# Swapping side chains in a minibinder for a DUF5666 protein

Our target is the DUF5666 domain-containing protein from Hydrocarboniclastica marina.

Target sequence: MLVLLISWPVCWAGASDGLEHTRPVIIGTVDYLDFEEREVSVSDRRYTFAEVVRYNGNLVSGATLPGVLREGMEIELQLQNGTRSVIQVLKVR

Starting minibinder: DRDYEEFLDEFKRIIEAFSESASDEEKIMYKNSLNMILFALENARDDRERRRALRFAAPSLKALKRLTSDEKVKEVLDKLYDLVKREIENQ

Co-folded model of the target and the binder:
């Protein structure tokens, strides 16, 4: 059996990203969707889609997202700073 | 189902005509949103998913109409909304 050990030059690796708490990014599984309120629940927390949202790189109306997403889908949400308003959604898988 | 396929063809034709005339950044959001609605309608695998897609499409088109002041975009959204409402009644 051949084991390939690939060693990349490692930039400084001691910078754990403690800054992830300063970025309003949520990663998790869709618990449920609320079409009337334009909301998604991820990890038991509710977030509201903004009027215009970037979905996988494309600008779309936030009103369309509850019908496009599905329960059980793994997604990443980016929030507008200081709010629970979603401005970007990425499908993780 | 031949009636649903005719509905999808007409829905697609209206979006394609809009997409050919759309040239600015604001219209890109409407184009993307309409294509997402079309995708949901096209990929409905059975009657239950079809009804869900249609009942999602109607309010989504209304919400899109509220976002625009462009009368041409409103006309396109009205045409699509009427088409969806008619198809819901056919279900």
């Amino acid at each position: 059996m051949l084991v390939l050990l690939i060693s990349w030059p490692v930039c400084w690796a001691g910078a754990s990203d403690g800054l992830e708490h300063t970025r309003p990014v949520i990663i998790g599984t869709v618990d449920y969707l609320d079409f009337e309120e334009r909301e998604v629940s991820v990890s038991d927390r509710r977030y509201t889609f903004a009027e215009v949202v970037r979905y996988n790189g494309n600008l779309v109306s936030g009103a369309t997202l509850p019908g496009v997403l599905r329960e059980g889908m793994e997604i990443e949400l980016q929030l507008q700073n200081g709010t629970r308003s979603v401005i970007q959604v990425l499908k993780v898988r | 189902d031949r009636d649903y396929e005719e509905f999808l063809d007409e829905f697609k034709r209206i979006i394609e005509a809009f997409s050919e005339s759309a040239s600015d950044e604001e219209k890109i959001m409407y184009k993307n949103s309409l294509n997402m609605i079309l995708f949901a309608l096209e990929n409905a695998r059975d009657d239950r998913e079809r009804r869900r897609a249609l009942r999602f499409a109607a309010p989504s088109l209304k919400a899109l109409k509220r976002l625009t002041s462009d009368e041409k975009v409103k006309e396109v959204l009205d045409k699509l909304y009427d088409l969806v409402k008619r198809e819901i009644e056919n279900q």

All the structures and binding effects here are model predictions, so experiments might tell a different story.

## Step 1: leucine in place of Met36

We begin in the binder's second helix, with leucine in place of Met36. The starting design has no reliable placement on the target, so we can't say what the methionine touches.

The swap ranks higher, and this becomes the parent sequence, the one we build on. The binder now settles into position, with Leu36 against the target's Tyr55, Val60 and Val68. Leucine is branched and less flexible than methionine, which probably suits that hydrophobic patch.

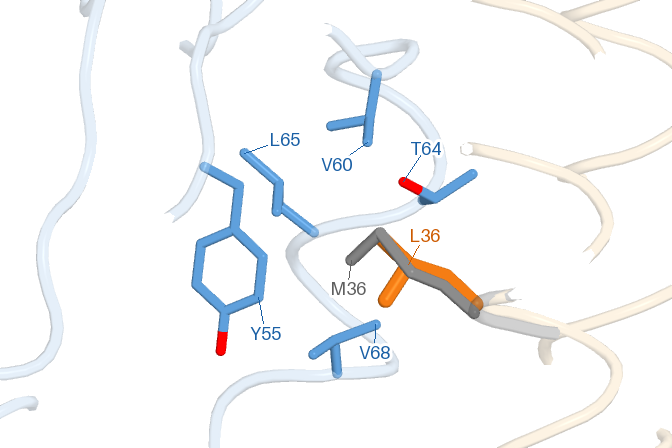
Leucine (orange) in place of the binder's Met36 (gray), with target residues including Tyr55, Val60 and Val68 in blue. Dashes in these pictures mark polar contacts in a single prediction; the description keeps to bonds found in a majority of the models.

## Step 2: glutamate in place of Asn32

One helical turn back, we have glutamate in place of Asn32, which hydrogen-bonds to the backbone of the target's Leu59.

This comes out behind in the prediction, so asparagine stays. The model can no longer place the binder with confidence. Glutamate is longer, charged and unable to donate a side-chain hydrogen bond, so it may be a poor partner for that backbone.

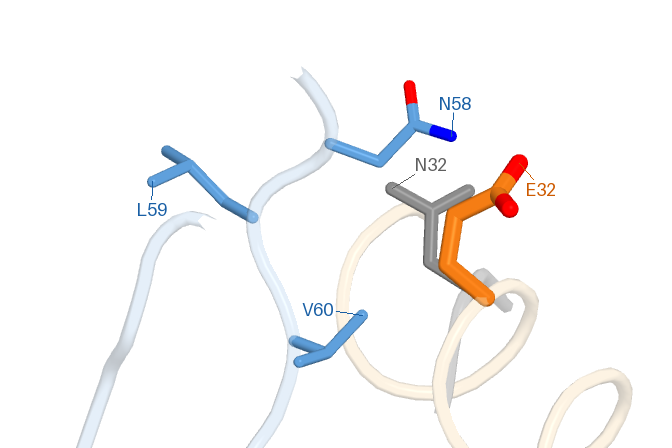
Glutamate in place of Asn32, with the target's Asn58, Leu59 and Val60.

## Step 3: isoleucine in place of Leu64

Over in the binder's third helix, Leu64 rests against the target's Ser61. What happens with isoleucine in its place?

The swap is predicted to be neutral, and we keep leucine. Isoleucine meets Ser61 too, so a hydrophobic side chain of equal size seems to do the same job.

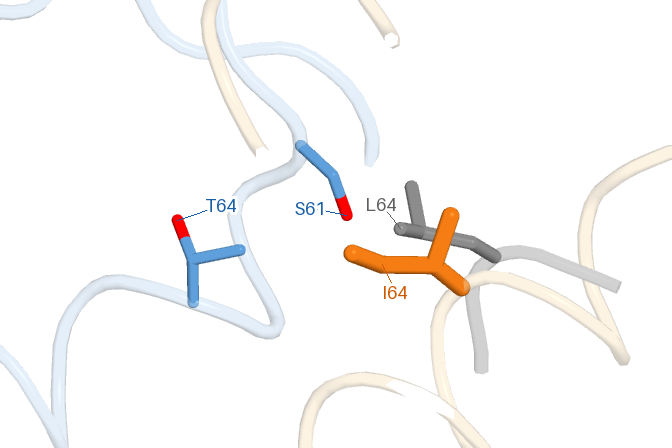
Isoleucine in place of Leu64, with the target's Ser61 and Thr64.

## Step 4: phenylalanine in place of Asn32

Now take phenylalanine in place of Asn32, the second-helix residue bonded to the backbone of the target's Leu59.

The variant underperforms in silico and is set aside. Its position on the target is uncertain. An acid and an aromatic ring have both lost ground here, which suggests that asparagine's small amide matters.

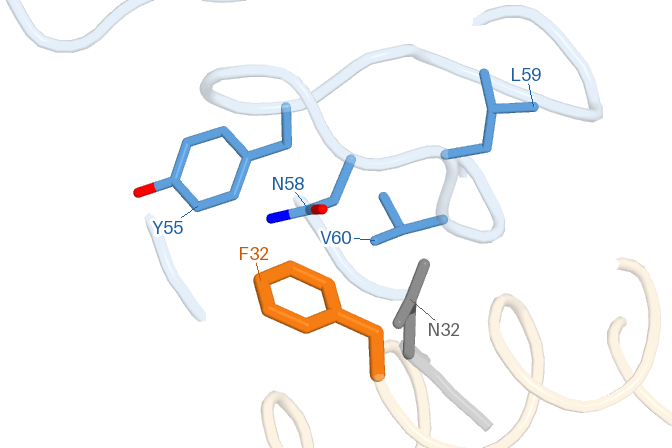
Phenylalanine in place of Asn32, with the target's Tyr55, Asn58, Leu59 and Val60.

## Step 5: alanine in place of Ser60, aspartate in place of Ala63

Two swaps arrive together in the binder's third helix: alanine in place of Ser60 and aspartate in place of Ala63. Both old residues graze the target's own Ala63, and the serine also brushes its Thr64.

The pair comes out ahead in the prediction and joins the parent sequence. Both new residues sit against the target's Ala63, and the binder's Arg52 picks up the target's Phe35. Closer packing may explain the gain, though we can't credit either swap alone.

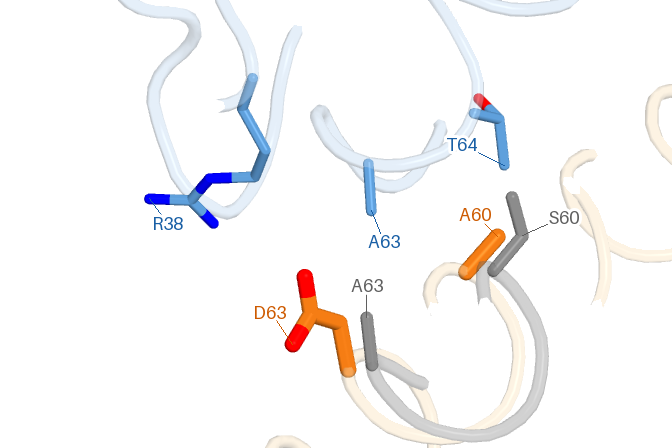
Alanine in place of Ser60 and aspartate in place of Ala63 on the binder, with the target's Arg38, Ala63 and Thr64.

## Step 6: glutamine in place of Ile37

Back on the second helix, we put glutamine in place of Ile37, which leans on the target's Thr64.

By the model, this design is more likely to bind, so we carry it forward. Glutamine only skims Thr64, but other contacts change. The binder's Asn32 meets the target's Asn58, and the binder's Glu49 forms a salt bridge with the target's Arg70. Arg45 replaces Arg52 as the binder's like charge near Arg70. Meanwhile, the binder's Arg52 and Phe56 let go of the target's Phe35 and Thr64, respectively. The benefit may therefore be indirect.

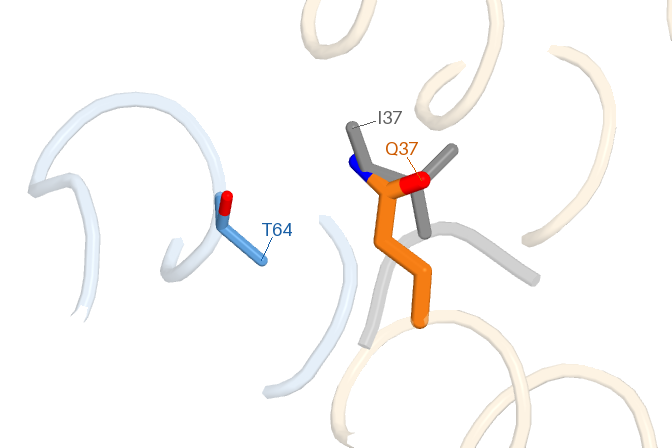
Glutamine in place of Ile37, with the target's Thr64.

## Step 7: asparagine in place of Ser33

Next is asparagine in place of Ser33, a second-helix residue that hydrogen-bonds to the backbone of the target's Ser61.

It ranks far lower, and serine stays. No dependable arrangement of the complex emerges. Asparagine can make hydrogen bonds too, so the trouble is probably its extra bulk so near the target's main chain.

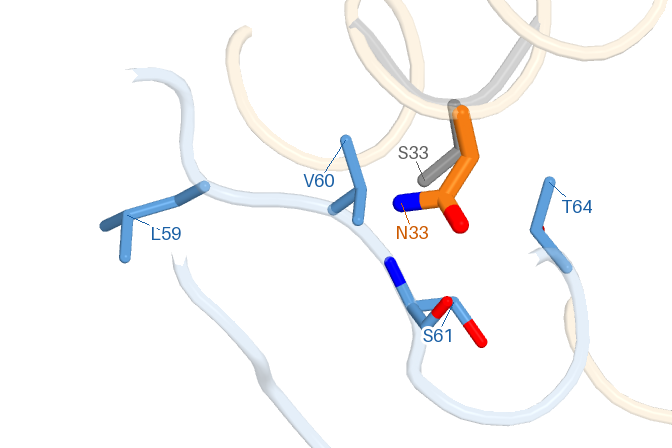
Asparagine in place of Ser33, overlaid on the parent's pose, with the target's Leu59, Val60, Ser61 and Thr64.

## Step 8: phenylalanine in place of Met29

Earlier in that helix, Met29 lies along the target's Leu59, Val60 and Ser61. We put phenylalanine in its place.

The swap is predicted to be deleterious, so we drop it. The ring keeps those neighbours and adds the target's Val52, but the binder's Asn32 loses its backbone bond, and its Leu36 loses the target's Thr64. A rigid ring may nudge the helix out of position.

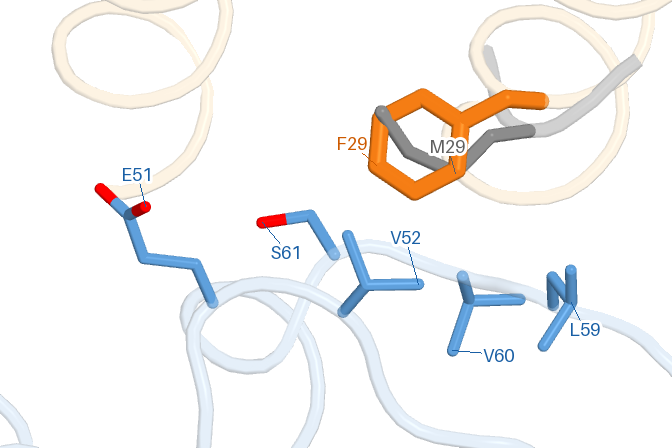
Phenylalanine in place of Met29, with target residues including Val52, Leu59, Val60 and Ser61.

## Step 9: tyrosine in place of Met29, arginine in place of Pro59

Here we combine tyrosine in place of Met29 with arginine in place of Pro59. The methionine covers the target's strand from Leu59 to Ser61, while the proline, in the third helix, touches the target's Phe35.

The prediction puts this pair far behind, and neither swap is kept. Yet tyrosine packs against that strand and the target's Val52, and hydrogen-bonds to its Ser61 and the backbone of its Glu51. Arginine retains Phe35 and makes a salt bridge with the target's Glu36. The binder's Leu36 again loses the target's Thor64, but the contacts hardly explain so large a drop, and we can't separate the two swaps.

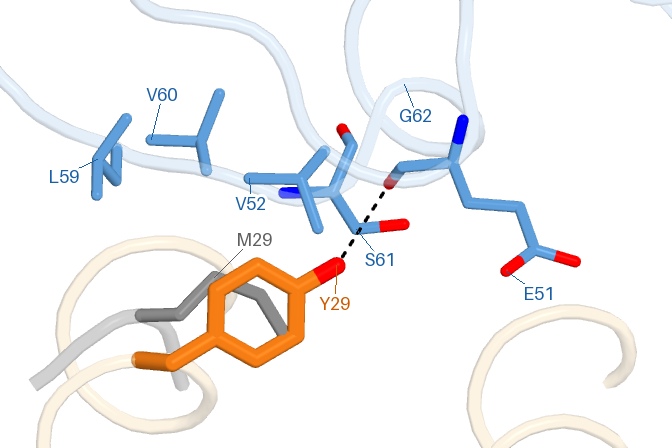
Tyrosine in place of Met29, with the target's Glu51, Val52 and Leu59 through Gly62.

## Step 10: asparagine in place of Ser33, isoleucine in place of Pro59

This step pairs asparagine in place of Ser33 with isoleucine in place of Pro59. On the target, the serine bonds to the Ser61 backbone and the proline contacts Phe35.

The design underperforms badly in silico, leaving the parent sequence unchanged. Its placement is too uncertain to read contacts from. Asparagine alone behaved the same way, so it is the likely cause, and we learn little about isoleucine.

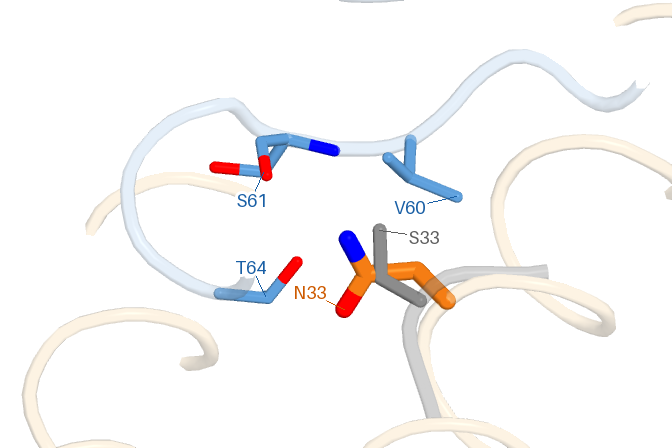
Asparagine in place of Ser33, with the target's Val60, Ser61 and Thr64.

## Step 11: serine in place of Ala40

Consider serine in place of Ala40, which sits further along the second helix, against the target's Val68.

The two rank about level, and alanine remains. Serine exchanges that packing for a hydrogen bond to the backbone of the target's Gly67, apparently an even trade.

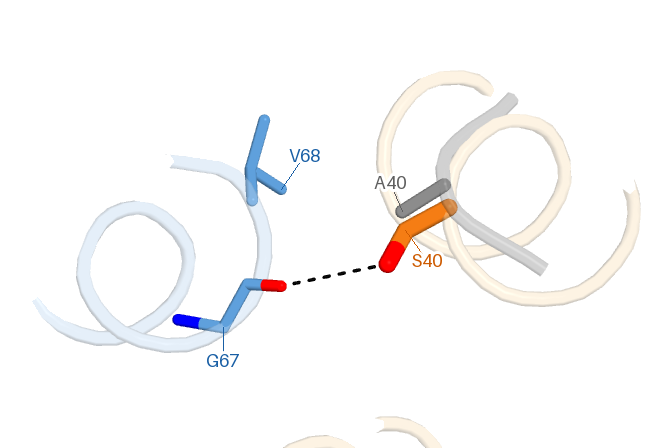
Serine in place of Ala40, with the target's Gly67 and Val68.

## Step 12: methionine in place of Ser33

What about methionine in place of Ser33, the binder's link to the backbone of the target's Ser61?

The model finds this much less likely to bind, so we stay with serine. Methionine lies against the target's Leu59 and Val60, and the binder shifts. Its Leu36, Gln37 and Phe39 gain contacts with the target's Asn58, Thr64 and Val68, respectively. But both backbone bonds, from binder positions 32 and 33, are gone, and Met29 leaves the target's Val60 and Ser61. Again, a larger side chain seems not to fit.

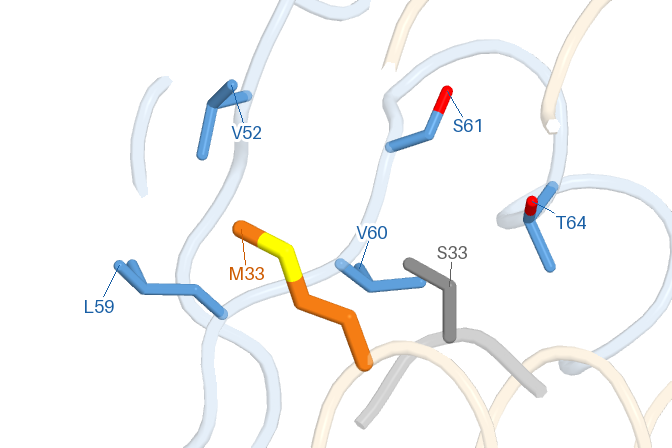
Methionine in place of Ser33, with target residues including Leu59, Val60 and Ser61.

## Step 13: asparagine in place of Gln37

Still in the second helix, we try asparagine in place of Gln37, which has only glancing contact with the target's Thor64.

The prediction comes out about even, and glutamine is retained. Asparagine touches Thor64 just as lightly, so the amide's reach appears to matter little in this parent sequence.

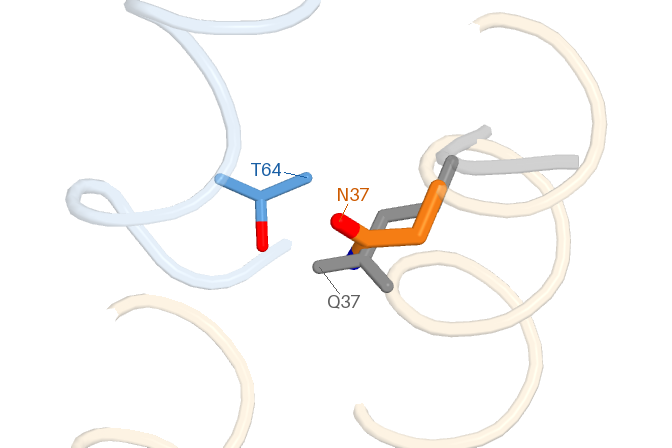
Asparagine in place of Gln37, with the target's Thr64.

## Step 14: tryptophan in place of Ile28

Now we have tryptophan in place of Ile28, a second-helix residue that scarcely reaches the target's Leu59.

It performs much like the parent sequence in silico and isn't adopted. Tryptophan also just brushes Leu59, although the binder's Leu67 gains contact with the target's Glu51. This position probably lies at the rim, where bulk makes little difference.

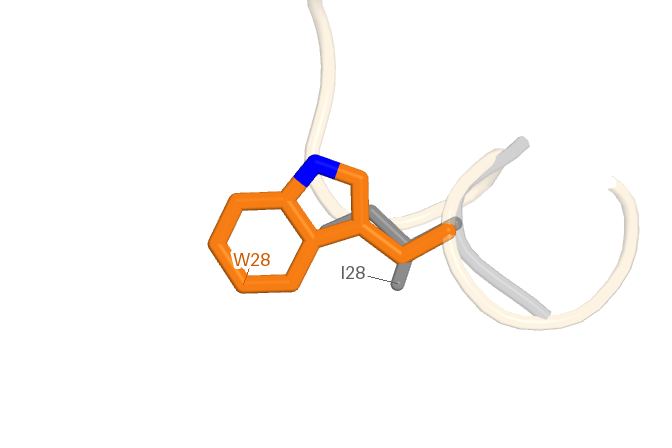
Tryptophan in place of Ile28, with no target residue near enough to be drawn.

## Step 15: valine in place of Leu64

We return to the third helix for valine in place of Leu64, which is nestled against the target's Ser61.

This swap is predicted to be strongly deleterious, and leucine stays. Valine makes only faint contact with the target's Ser61 and Thr64. The binder's Leu36 loses Thr64, and its Arg66 loses a salt bridge to the target's Glu51. Since isoleucine was tolerated and branches the same way, valine is probably too short.

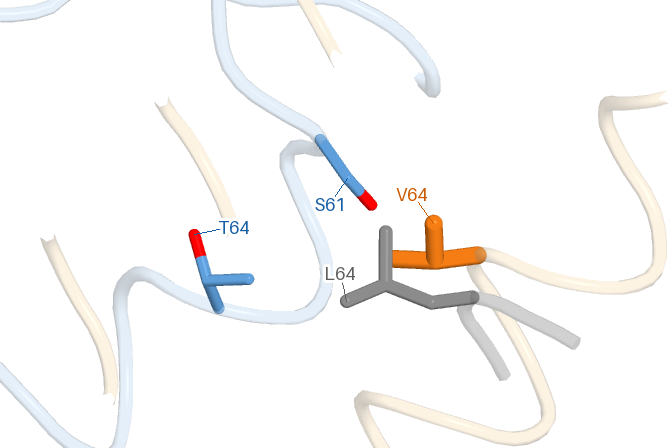
Valine in place of Leu64, with the target's Ser61 and Thr64.

## Step 16: alanine in place of Phe56

In the same helix, take alanine in place of Phe56, whose ring contacts the target's Phe35, Pro66 and Gly67.

The variant outperforms the parent sequence in silico and replaces it. Alanine keeps only Phe35. However, the binder's Gln37 now hydrogen-bonds to the target's Thr64, Arg52 returns to the target's Phe35, and Leu67 meets the target's Glu51, while Asn32 gives up the target's Asn58. Removing the ring may let both helices settle more snugly.

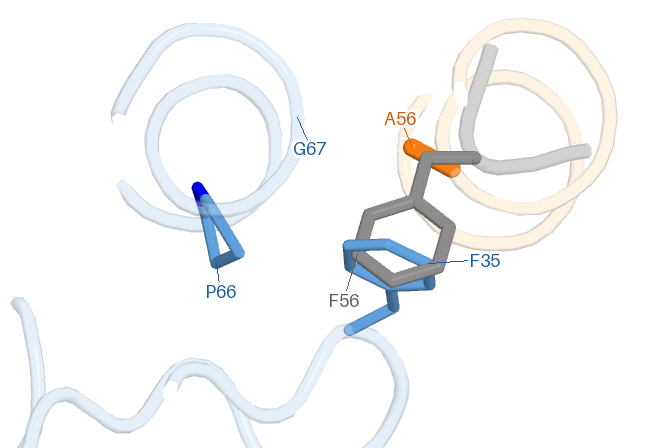
Alanine in place of Phe56, with the target's Phe35, Pro66 and Gly67.

## The combined swaps and what this target wants

That design is the best overall, and it ranks far higher than the start, with a confidently predicted interface. It carries the new Leu36, Gln37, Ala56, Ala60 and Asp63.

Final sequence: DRDYEEFLDEFKRIIEAFSESASDEEKIMYKNSLNLQLFALENARDDRERRRALRAAAPALKDLKRLTSDEKVKEVLDKLYDLVKREIENQ

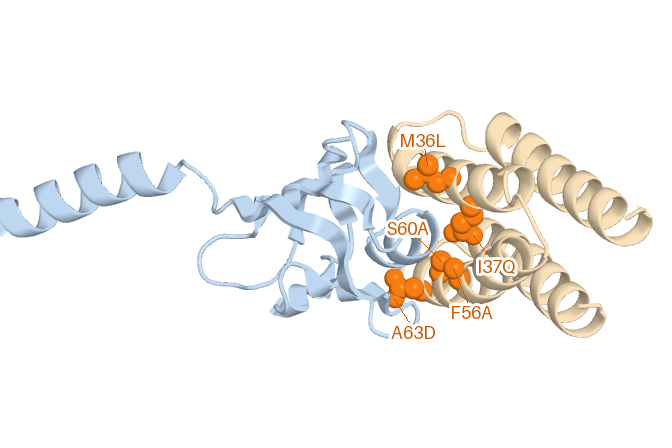
The whole final complex, with the target in pale blue, the binder in pale orange and the side chains that differ from the start as orange spheres.

So what do the predictions favor? On the binder's second helix, they favor leucine at 36, against the target's Tyr55, Val60, Thr64 and Val68, and flexible methionine at 29, along the neighbouring strand. Between them sit small polar residues, Asn32 and Ser33, bonded to the target's backbone at Leu59 and Ser61. At binder position 37, an amide is preferred to isoleucine.

On the third helix, they favor alanine at 56 beside the target's Phe35, and a leucine-sized hydrophobic group at 64. The binder's Ala60 and Asp63 are supported as a pair. In the modelled complex, its Glu49, Asp63 and Arg66 form salt bridges with the target's Arg70, Arg38 and Glu51, respectively, though no step isolates their value.

The predictions argue against aromatic rings at binder position 29, glutamate or phenylalanine at 32, and especially a larger residue at 33 or a shorter one at 64. Positions 28 and 40 tolerate the swaps we saw. Above all, they favor side chains that preserve the backbone hydrogen bonds and the packing around Leu36, even when a bulkier one would touch more of the target.